# Redesigning a minibinder for SdhE

The target is the FAD assembly factor SdhE from Ketobacter alkanivorans.

Target sequence: MSNQNLSQEEHVRRLRWQCRRGIKEVEVLLLPFFEERYPELSADDKLLFEKLLDQHDVEMFEWFTHRSRPEQPDLAHIVAMVLNRVGT

Starting minibinder: HSEEEEEERARRNRRIDLQILRAAKEYFRKEIIEELEEEYGEGGVDEEEVRRRLREELIELAQHFGIMTIYVTEEQADEGVERILNQ

This is the structural model for those sequences.
Amino acid sequence: MSNQNLSQEEHVRRLRWQCRRGIKEVEVLLLPFFEERYPELSADDKLLFEKLLDQHDVEMFEWFTHRSRPEQPDLAHIVAMVLNRVGT
Amino acid sequence: HSEEEEEERARRNRRIDLQILRAAKEYFRKEIIEELEEEYGEGGVDEEEVRRRLREELIELAQHFGIMTIYVTEEQADEGVERILNQ
Repeated sequence: MSNQNLSQEEHVRRLRWQCRRGIKEVEVLLLPFFEERYPELSADDKLLFEKLLDQHDVEMFEWFTHRSRPEQPDLAHIVAMVLNRVGT
Repeated sequence: HSEEEEEERARRNRRIDLQILRAAKEYFRKEIIEELEEEYGEGGVDEEEVRRRLREELIELAQHFGIMTIYVTEEQADEGVERILNQ
């Protein structure tokens, strides 16, 4: 849970805002994944997605396009899940 | 001996970039429809206008990729985007 005092609706609204990014290639992967897959993720994977949203746009662009790889295994896991929605 | 690895990586990257472009089609289409409804009301969504705006967005994105992965020229980008629009 990100904050004990936040309502579930406020939490979802905040995460949706965080999916809006300055790099369109990143945004078009994050926002549809959030809408389509995030609700069905395990609690642990939901926390990993939230951690992913805290990363910088340029790093995510490089990860999603395989120009680099996340050093942290948990970030590598959630990046792979996001890419899985659109194929390999 | 690393030439084969570079070619395989390039093919994988082109496949991934193409998949991102397909995801962008879905994303922009939704955004464009919402924009048209906001501008012209519920009856203002014209599929030809949606397609025209979607093409503009996808070409702009494909040109961003074109030097790096899928398309060498703007003409090739136009052809690739047209193919995706018809899917």

All structures and effects on binding here are a prediction model's plausible guesses, not measurements.

## Trial 1: E60R and R83E

What happens when E60R and R83E reverse charges in binder helices 3 and 4?

Prediction: The pair is expected to enhance affinity and is kept. Neither position holds a steady target contact before or after. Binder Thr69 newly rests against target Arg67, so any benefit seems indirect.

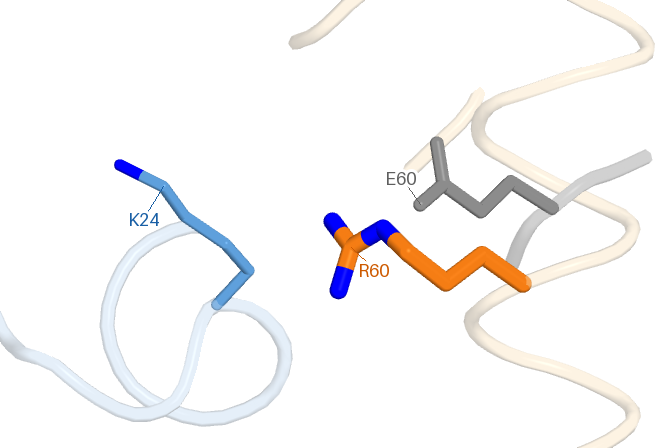
E60R near target Lys24, with the old side chain gray, the new one orange and the target blue. Each close-up shows one of several predicted models, with close polar atoms joined by dashes; the text goes by what most predictions agree on, which may be fewer bonds.

## Trial 2: E8A and Y27H

How does the design respond to E8A in helix 1 and Y27H in helix 2?

Prediction: It ranks lower, and both are dropped. Binder position 8 makes no lasting contact. Binder Tyr27 hydrogen-bonds to target Arg20 and Glu27 and lies across Glu27, Val28, Leu31 and Pro32. Histidine reaches only Glu27 and Val28, so poorer coverage of this largely nonpolar patch is a likely cost.

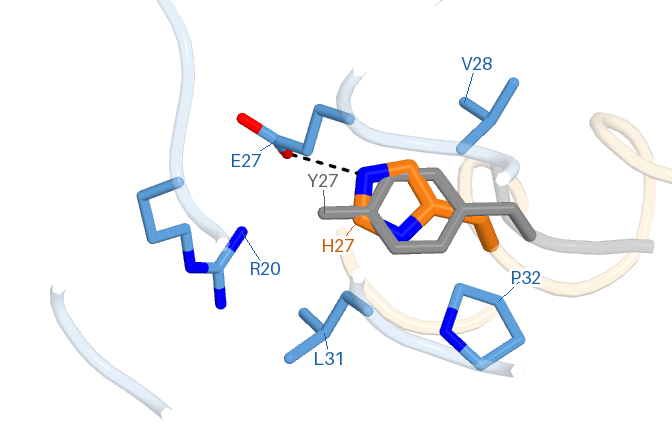
Y27H with target Arg20, Glu27, Val28, Leu31 and Pro32.

## Trial 3: A23S, A24S and F65I

What about A23S and A24S in helix 2, with F65I in helix 3?

Prediction: The variant ranks far lower, cannot be placed reliably and is discarded. Previously, binder Ala23 touched target Val86, Ala24 touched target Val28, and Phe65 met target Glu25 and Phe61. Polar serines may suit the valines poorly, or isoleucine may fail to replace the flat ring.

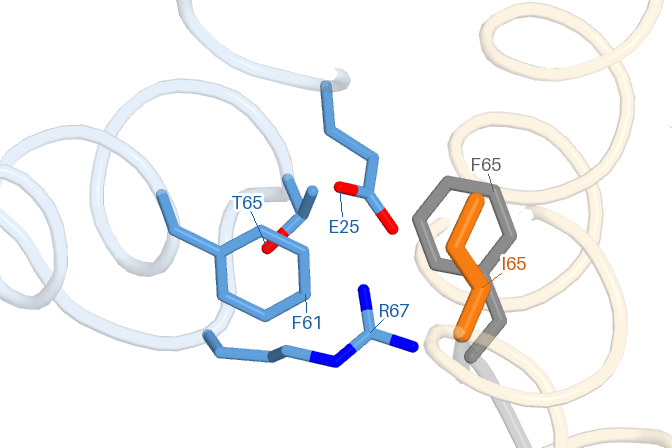
F65I laid onto the earlier pose, with target Glu25, Phe61, Thr65 and Arg67.

## Trial 4: R15P and I70G

What do the loop mutations R15P and I70G do?

Prediction: The result is superior by the score and becomes the best design so far. Neither position engages the target, yet binder Gln19 gains a hydrogen bond to the target's Leu83 backbone and contacts with Val86 and Gly87. Meanwhile, binder Ile16 leaves target Thr65 and His66, and binder Asp17 loses its salt bridge to target Arg67. Proline restricts a backbone and glycine loosens it, which may let the binder settle differently.

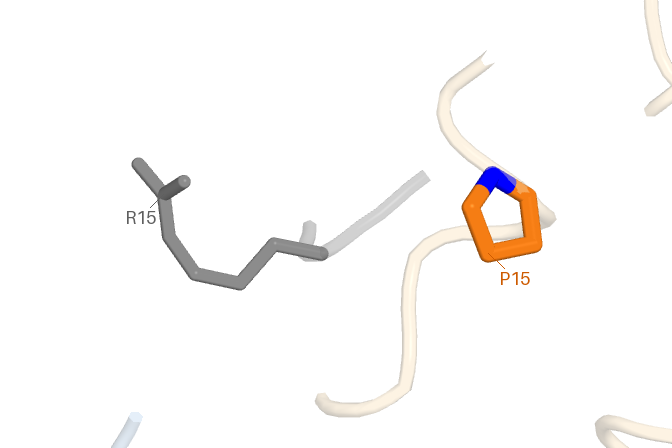
R15P, with the old binder laid onto the new pose and no target residue close enough to draw.

## Trial 5: H64E

What follows when H64E puts an acid in helix 3?

Prediction: It is expected to reduce affinity sharply, so His64 stays. The binder's histidine leans on target Glu25 and hydrogen-bonds to it. Glutamate instead brings like charges together, probably causing repulsion. The pose shifts, and binder Gln19 and Arg22 lose their bonds to the target backbone at Leu83 and Thr88.

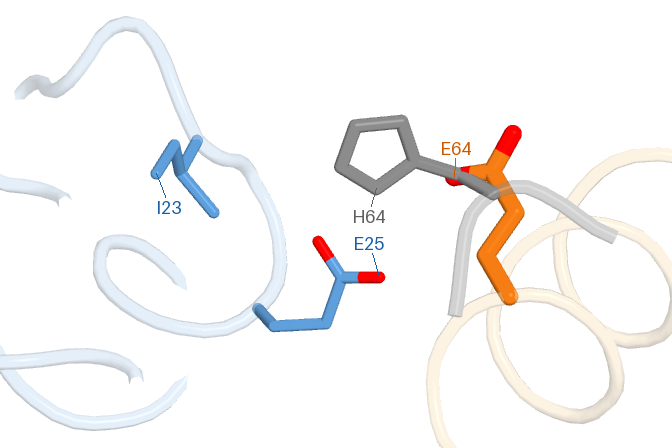
H64E with target Ile23 and Glu25.

## Trial 6: Y71Q

How does Y71Q, in the loop after helix 3, fare?

Prediction: It ranks higher and is carried forward. Tyrosine simply rested against target Arg67, whereas glutamine hydrogen-bonds to it. An amide oxygen is a good acceptor for arginine, which plausibly explains the gain. Binder Tyr27 also recovers a bond to target Arg20.

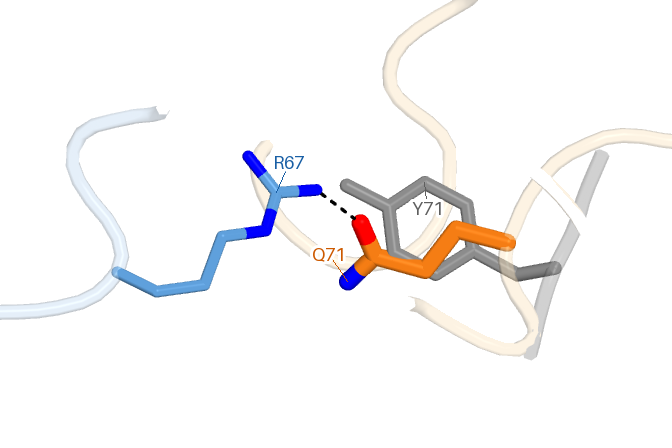
Y71Q with target Arg67.

## Trial 7: F28E and Q71K

What if F28E in helix 2 and Q71K in the loop introduce charges?

Prediction: The pair is far inferior by the score and is dropped. Binder Glu28 forms a salt bridge with target Lys24, but gives up the ring that lay against it. Binder Lys71 loses the bond to target Arg67, itself positive, and binder Arg22 releases target Thr88. The new salt bridge apparently cannot repay these losses.

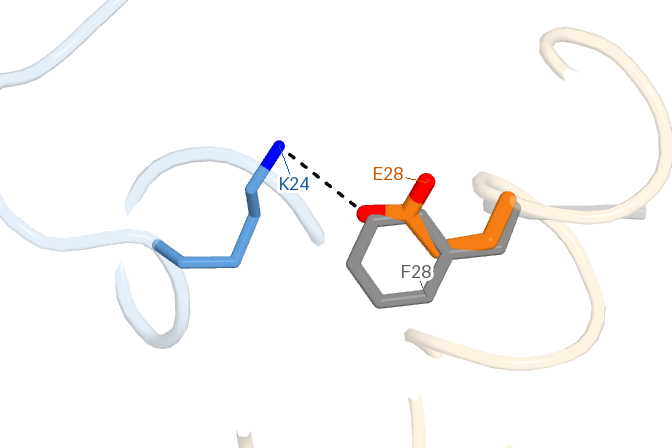
F28E with target Lys24.

## Trial 8: A23F and E31Q

What comes of A23F and E31Q, both in helix 2?

Prediction: The design ranks far lower, with no dependable binding pose, and neither is kept. Binder Glu31 only grazed target Arg20, while Ala23 nestled among target Val28, Leu29 and Val86. Crowding by phenylalanine is the likelier cause.

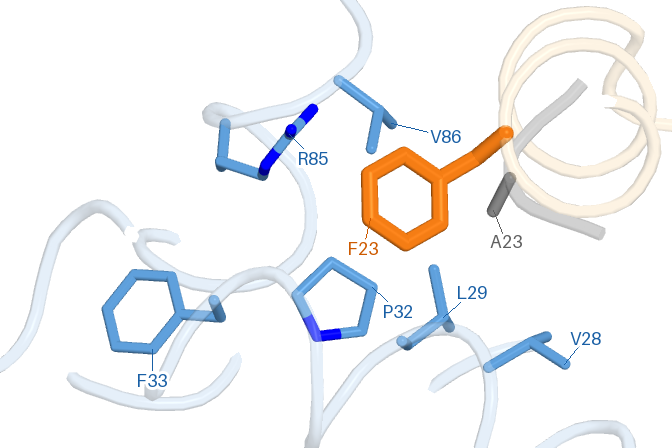
A23F with target Val28, Leu29, Pro32, Phe33, Arg85 and Val86.

## Trial 9: Y27H and E56P

How does Y27H behave alongside E56P in helix 3?

Prediction: Together they are expected to reduce affinity greatly, and are rejected. Binder His27 still bonds to target Glu27 but misses Arg20, Leu31 and Pro32. Binder Gln19 loses its bonds to the target backbone, and Ile20 leaves target Leu29. Position 56 has no steady target partner, but proline there could distort the binder's helix.

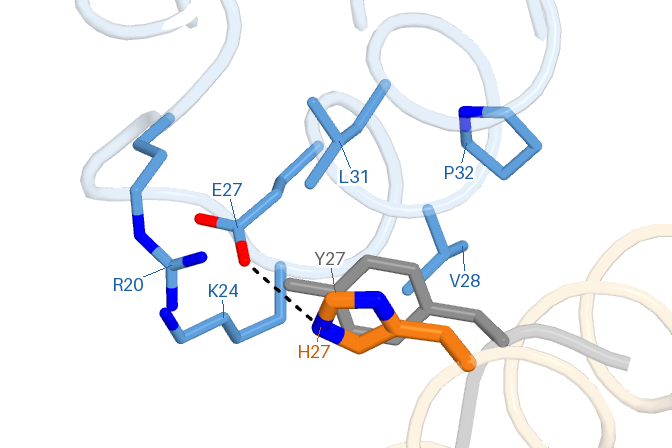
Y27H with target Arg20, Lys24, Glu27, Val28, Leu31 and Pro32.

## Trial 10: N13D

What is the effect of N13D, in the loop after helix 1?

Prediction: It ranks about the same and is not adopted. Neither asparagine nor aspartate contacts the target consistently, so the added charge presumably matters little.

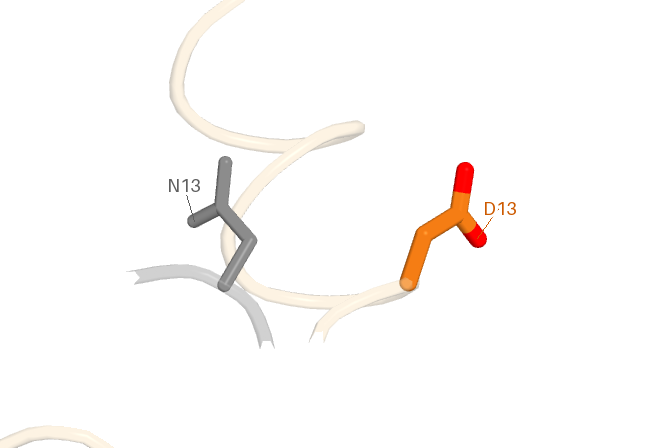
N13D, with the old binder laid onto the new pose and no target residue near enough to show.

## Trial 11: Q19M, A24K and E26R

What happens with Q19M, A24K and E26R along helix 2?

Prediction: The variant is far inferior by the score, docks uncertainly and is set aside. Methionine cannot reproduce binder Gln19's hydrogen bonds to the target backbone at Leu83 and Gly87. Lysine puts bulk and charge where Ala24 met target Val28. Binder Glu26 sat near target Glu36 but formed a salt bridge with target Arg85, which arginine would repel. Any of these could contribute.

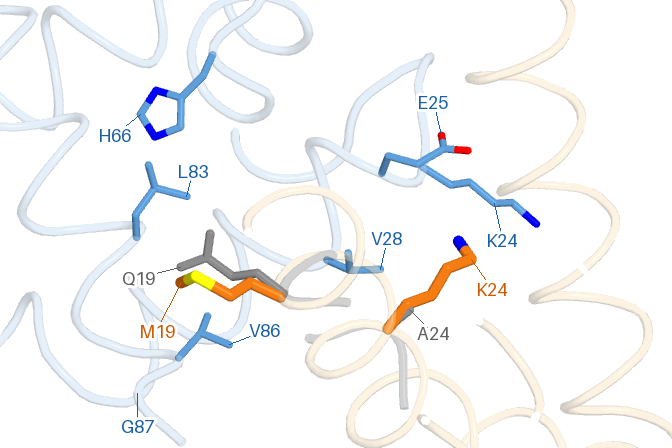
Q19M and A24K with target Lys24, Glu25, Val28, His66, Leu83, Val86 and Gly87.

## Trial 12: E31N, F65Y and Q71H

Where do E31N, F65Y and Q71H leave the design?

Prediction: Expected affinity is essentially unchanged, and the best design so far stands. Like phenylalanine, binder Tyr65 sits against target Phe61 and Thr65 and keeps a backbone hydrogen bond to Glu25. Binder His71 preserves the bond to target Arg67, and Thr69 adds one through its backbone. Binder positions 27 and 31 lose touch with target Arg20, and Arg22 with target Val86, so gains and losses may cancel.

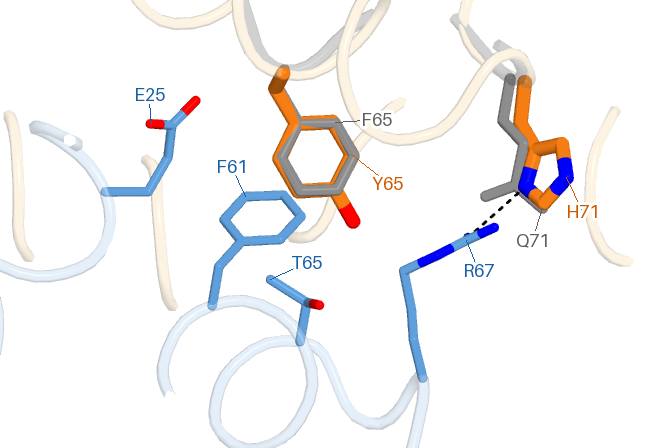
F65Y and Q71H with target Glu25, Phe61, Thr65 and Arg67.

## Trial 13: R11G, N13D and F65Y

What if R11G in helix 1 joins N13D and F65Y?

Prediction: The combination is expected to enhance affinity, and all three are kept. Binder Tyr65 retains phenylalanine's contacts, while Gly11 removes an arginine that brushed target Arg67, perhaps easing repulsion. The contacts do not clearly explain the gain. Binder Tyr27 even loses its bond to target Arg20, suggesting that bond is dispensable.

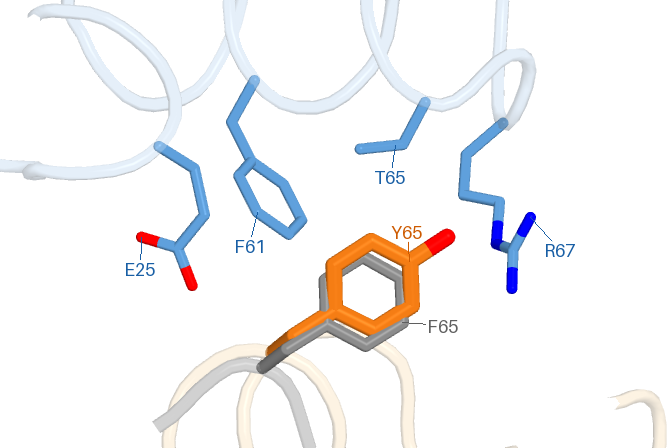
F65Y with target Glu25, Phe61, Thr65 and Arg67.

## Trial 14: I20F, E26K and L61S

How do I20F and E26K in helix 2 combine with L61S in helix 3?

Prediction: They rank far lower, yield no trustworthy pose and are dropped. Binder Ile20 fitted against target Glu25 and Leu29, where a ring may be too bulky. Binder Leu61 covered target Lys24 and Glu25, probably beyond serine's reach, and Lys26 cannot form a salt bridge with target Arg85. These effects cannot be separated.

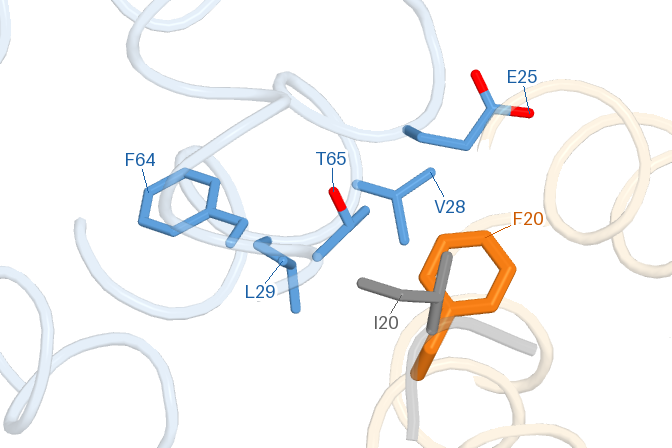
I20F with target Glu25, Val28, Leu29, Phe64 and Thr65.

## Trial 15: R12L and Y65F

What results from the loop mutation R12L with the reversion Y65F?

Prediction: The pair is inferior by the score and is not kept. Binder position 12 has no stable target contact either way, and Phe65 meets target Glu25, Phe61 and Thr65 as tyrosine did. The contacts leave this decline unexplained.

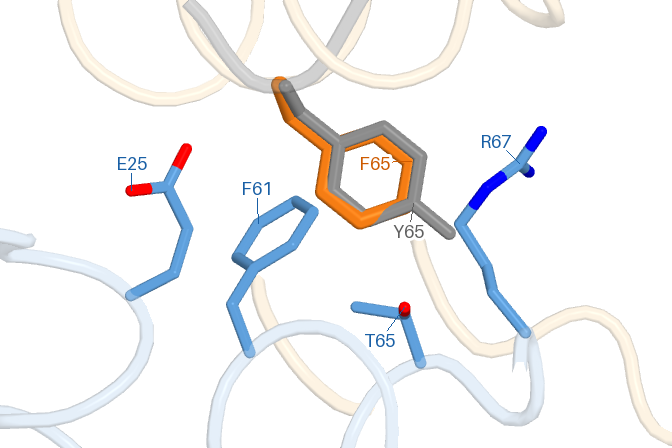
Y65F with target Glu25, Phe61, Thr65 and Arg67.

## Trial 16: Y27H and Y65F

What happens when Y27H accompanies Y65F?

Prediction: The mutations are expected to reduce affinity, so both tyrosines stay. Binder position 65 keeps its contacts, but His27 again misses target Leu31 and Pro32, a plausible cost. Bonds to the target backbone at Leu83 and Thr88 also disappear. Binder Glu31 gains a salt bridge to target Arg20 while approaching the like-charged Glu27.

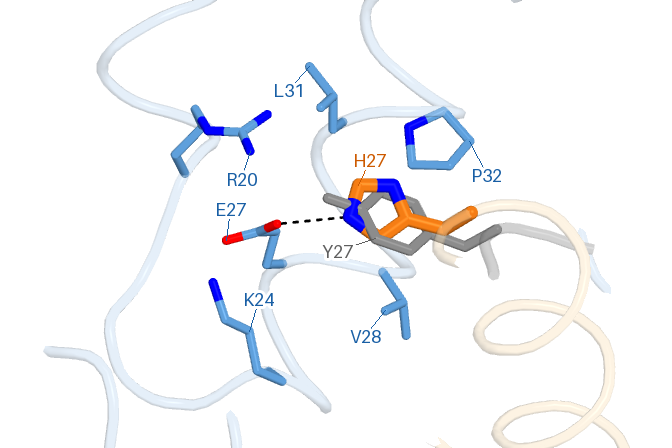
Y27H with target Arg20, Lys24, Glu27, Val28, Leu31 and Pro32.

## The resulting design

The overall best design comes from trial 13 and ranks far higher than the start, with a confidently predicted interface. It carries R11G, N13D, R15P, E60R, F65Y, I70G, Y71Q and R83E.

Final sequence: HSEEEEEERAGRDRPIDLQILRAAKEYFRKEIIEELEEEYGEGGVDEEEVRRRLREELIRLAQHYGIMTGQVTEEQADEGVEEILNQ

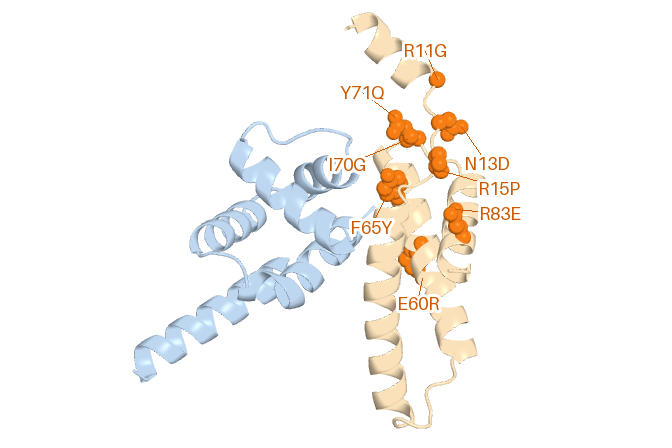
The final complex, with the target pale blue, the binder pale orange and side chains that differ from the start as orange spheres.

## What SdhE wants from a binder

The clearest evidence comes from single mutations. The predictions favor a hydrogen-bonding histidine over an acid at binder position 64, facing target Glu25, and a hydrogen-bond acceptor such as glutamine at 71, facing target Arg67.

The rest is inferred from combined mutations. On binder helix 2, the predictions favor Ile20 and small alanines at 23 and 24 against the target's nonpolar Val28, Leu29 and Val86, with Tyr27 reaching target Leu31 and Pro32. Around them, binder Gln19 bonds to the target backbone, Glu26 pairs with target Arg85, and nonpolar Phe28 and Leu61 rest against target Lys24. An aromatic ring at binder position 65, possibly best as tyrosine, covers target Phe61 and Thr65.

The predictions disfavor bulky or polar replacements for those alanines, histidine at 27, positive charge at 26 or 71, and proline within helix 3. They favor preserving this central interface while varying the loops and outlying positions, where most of the retained mutations lie.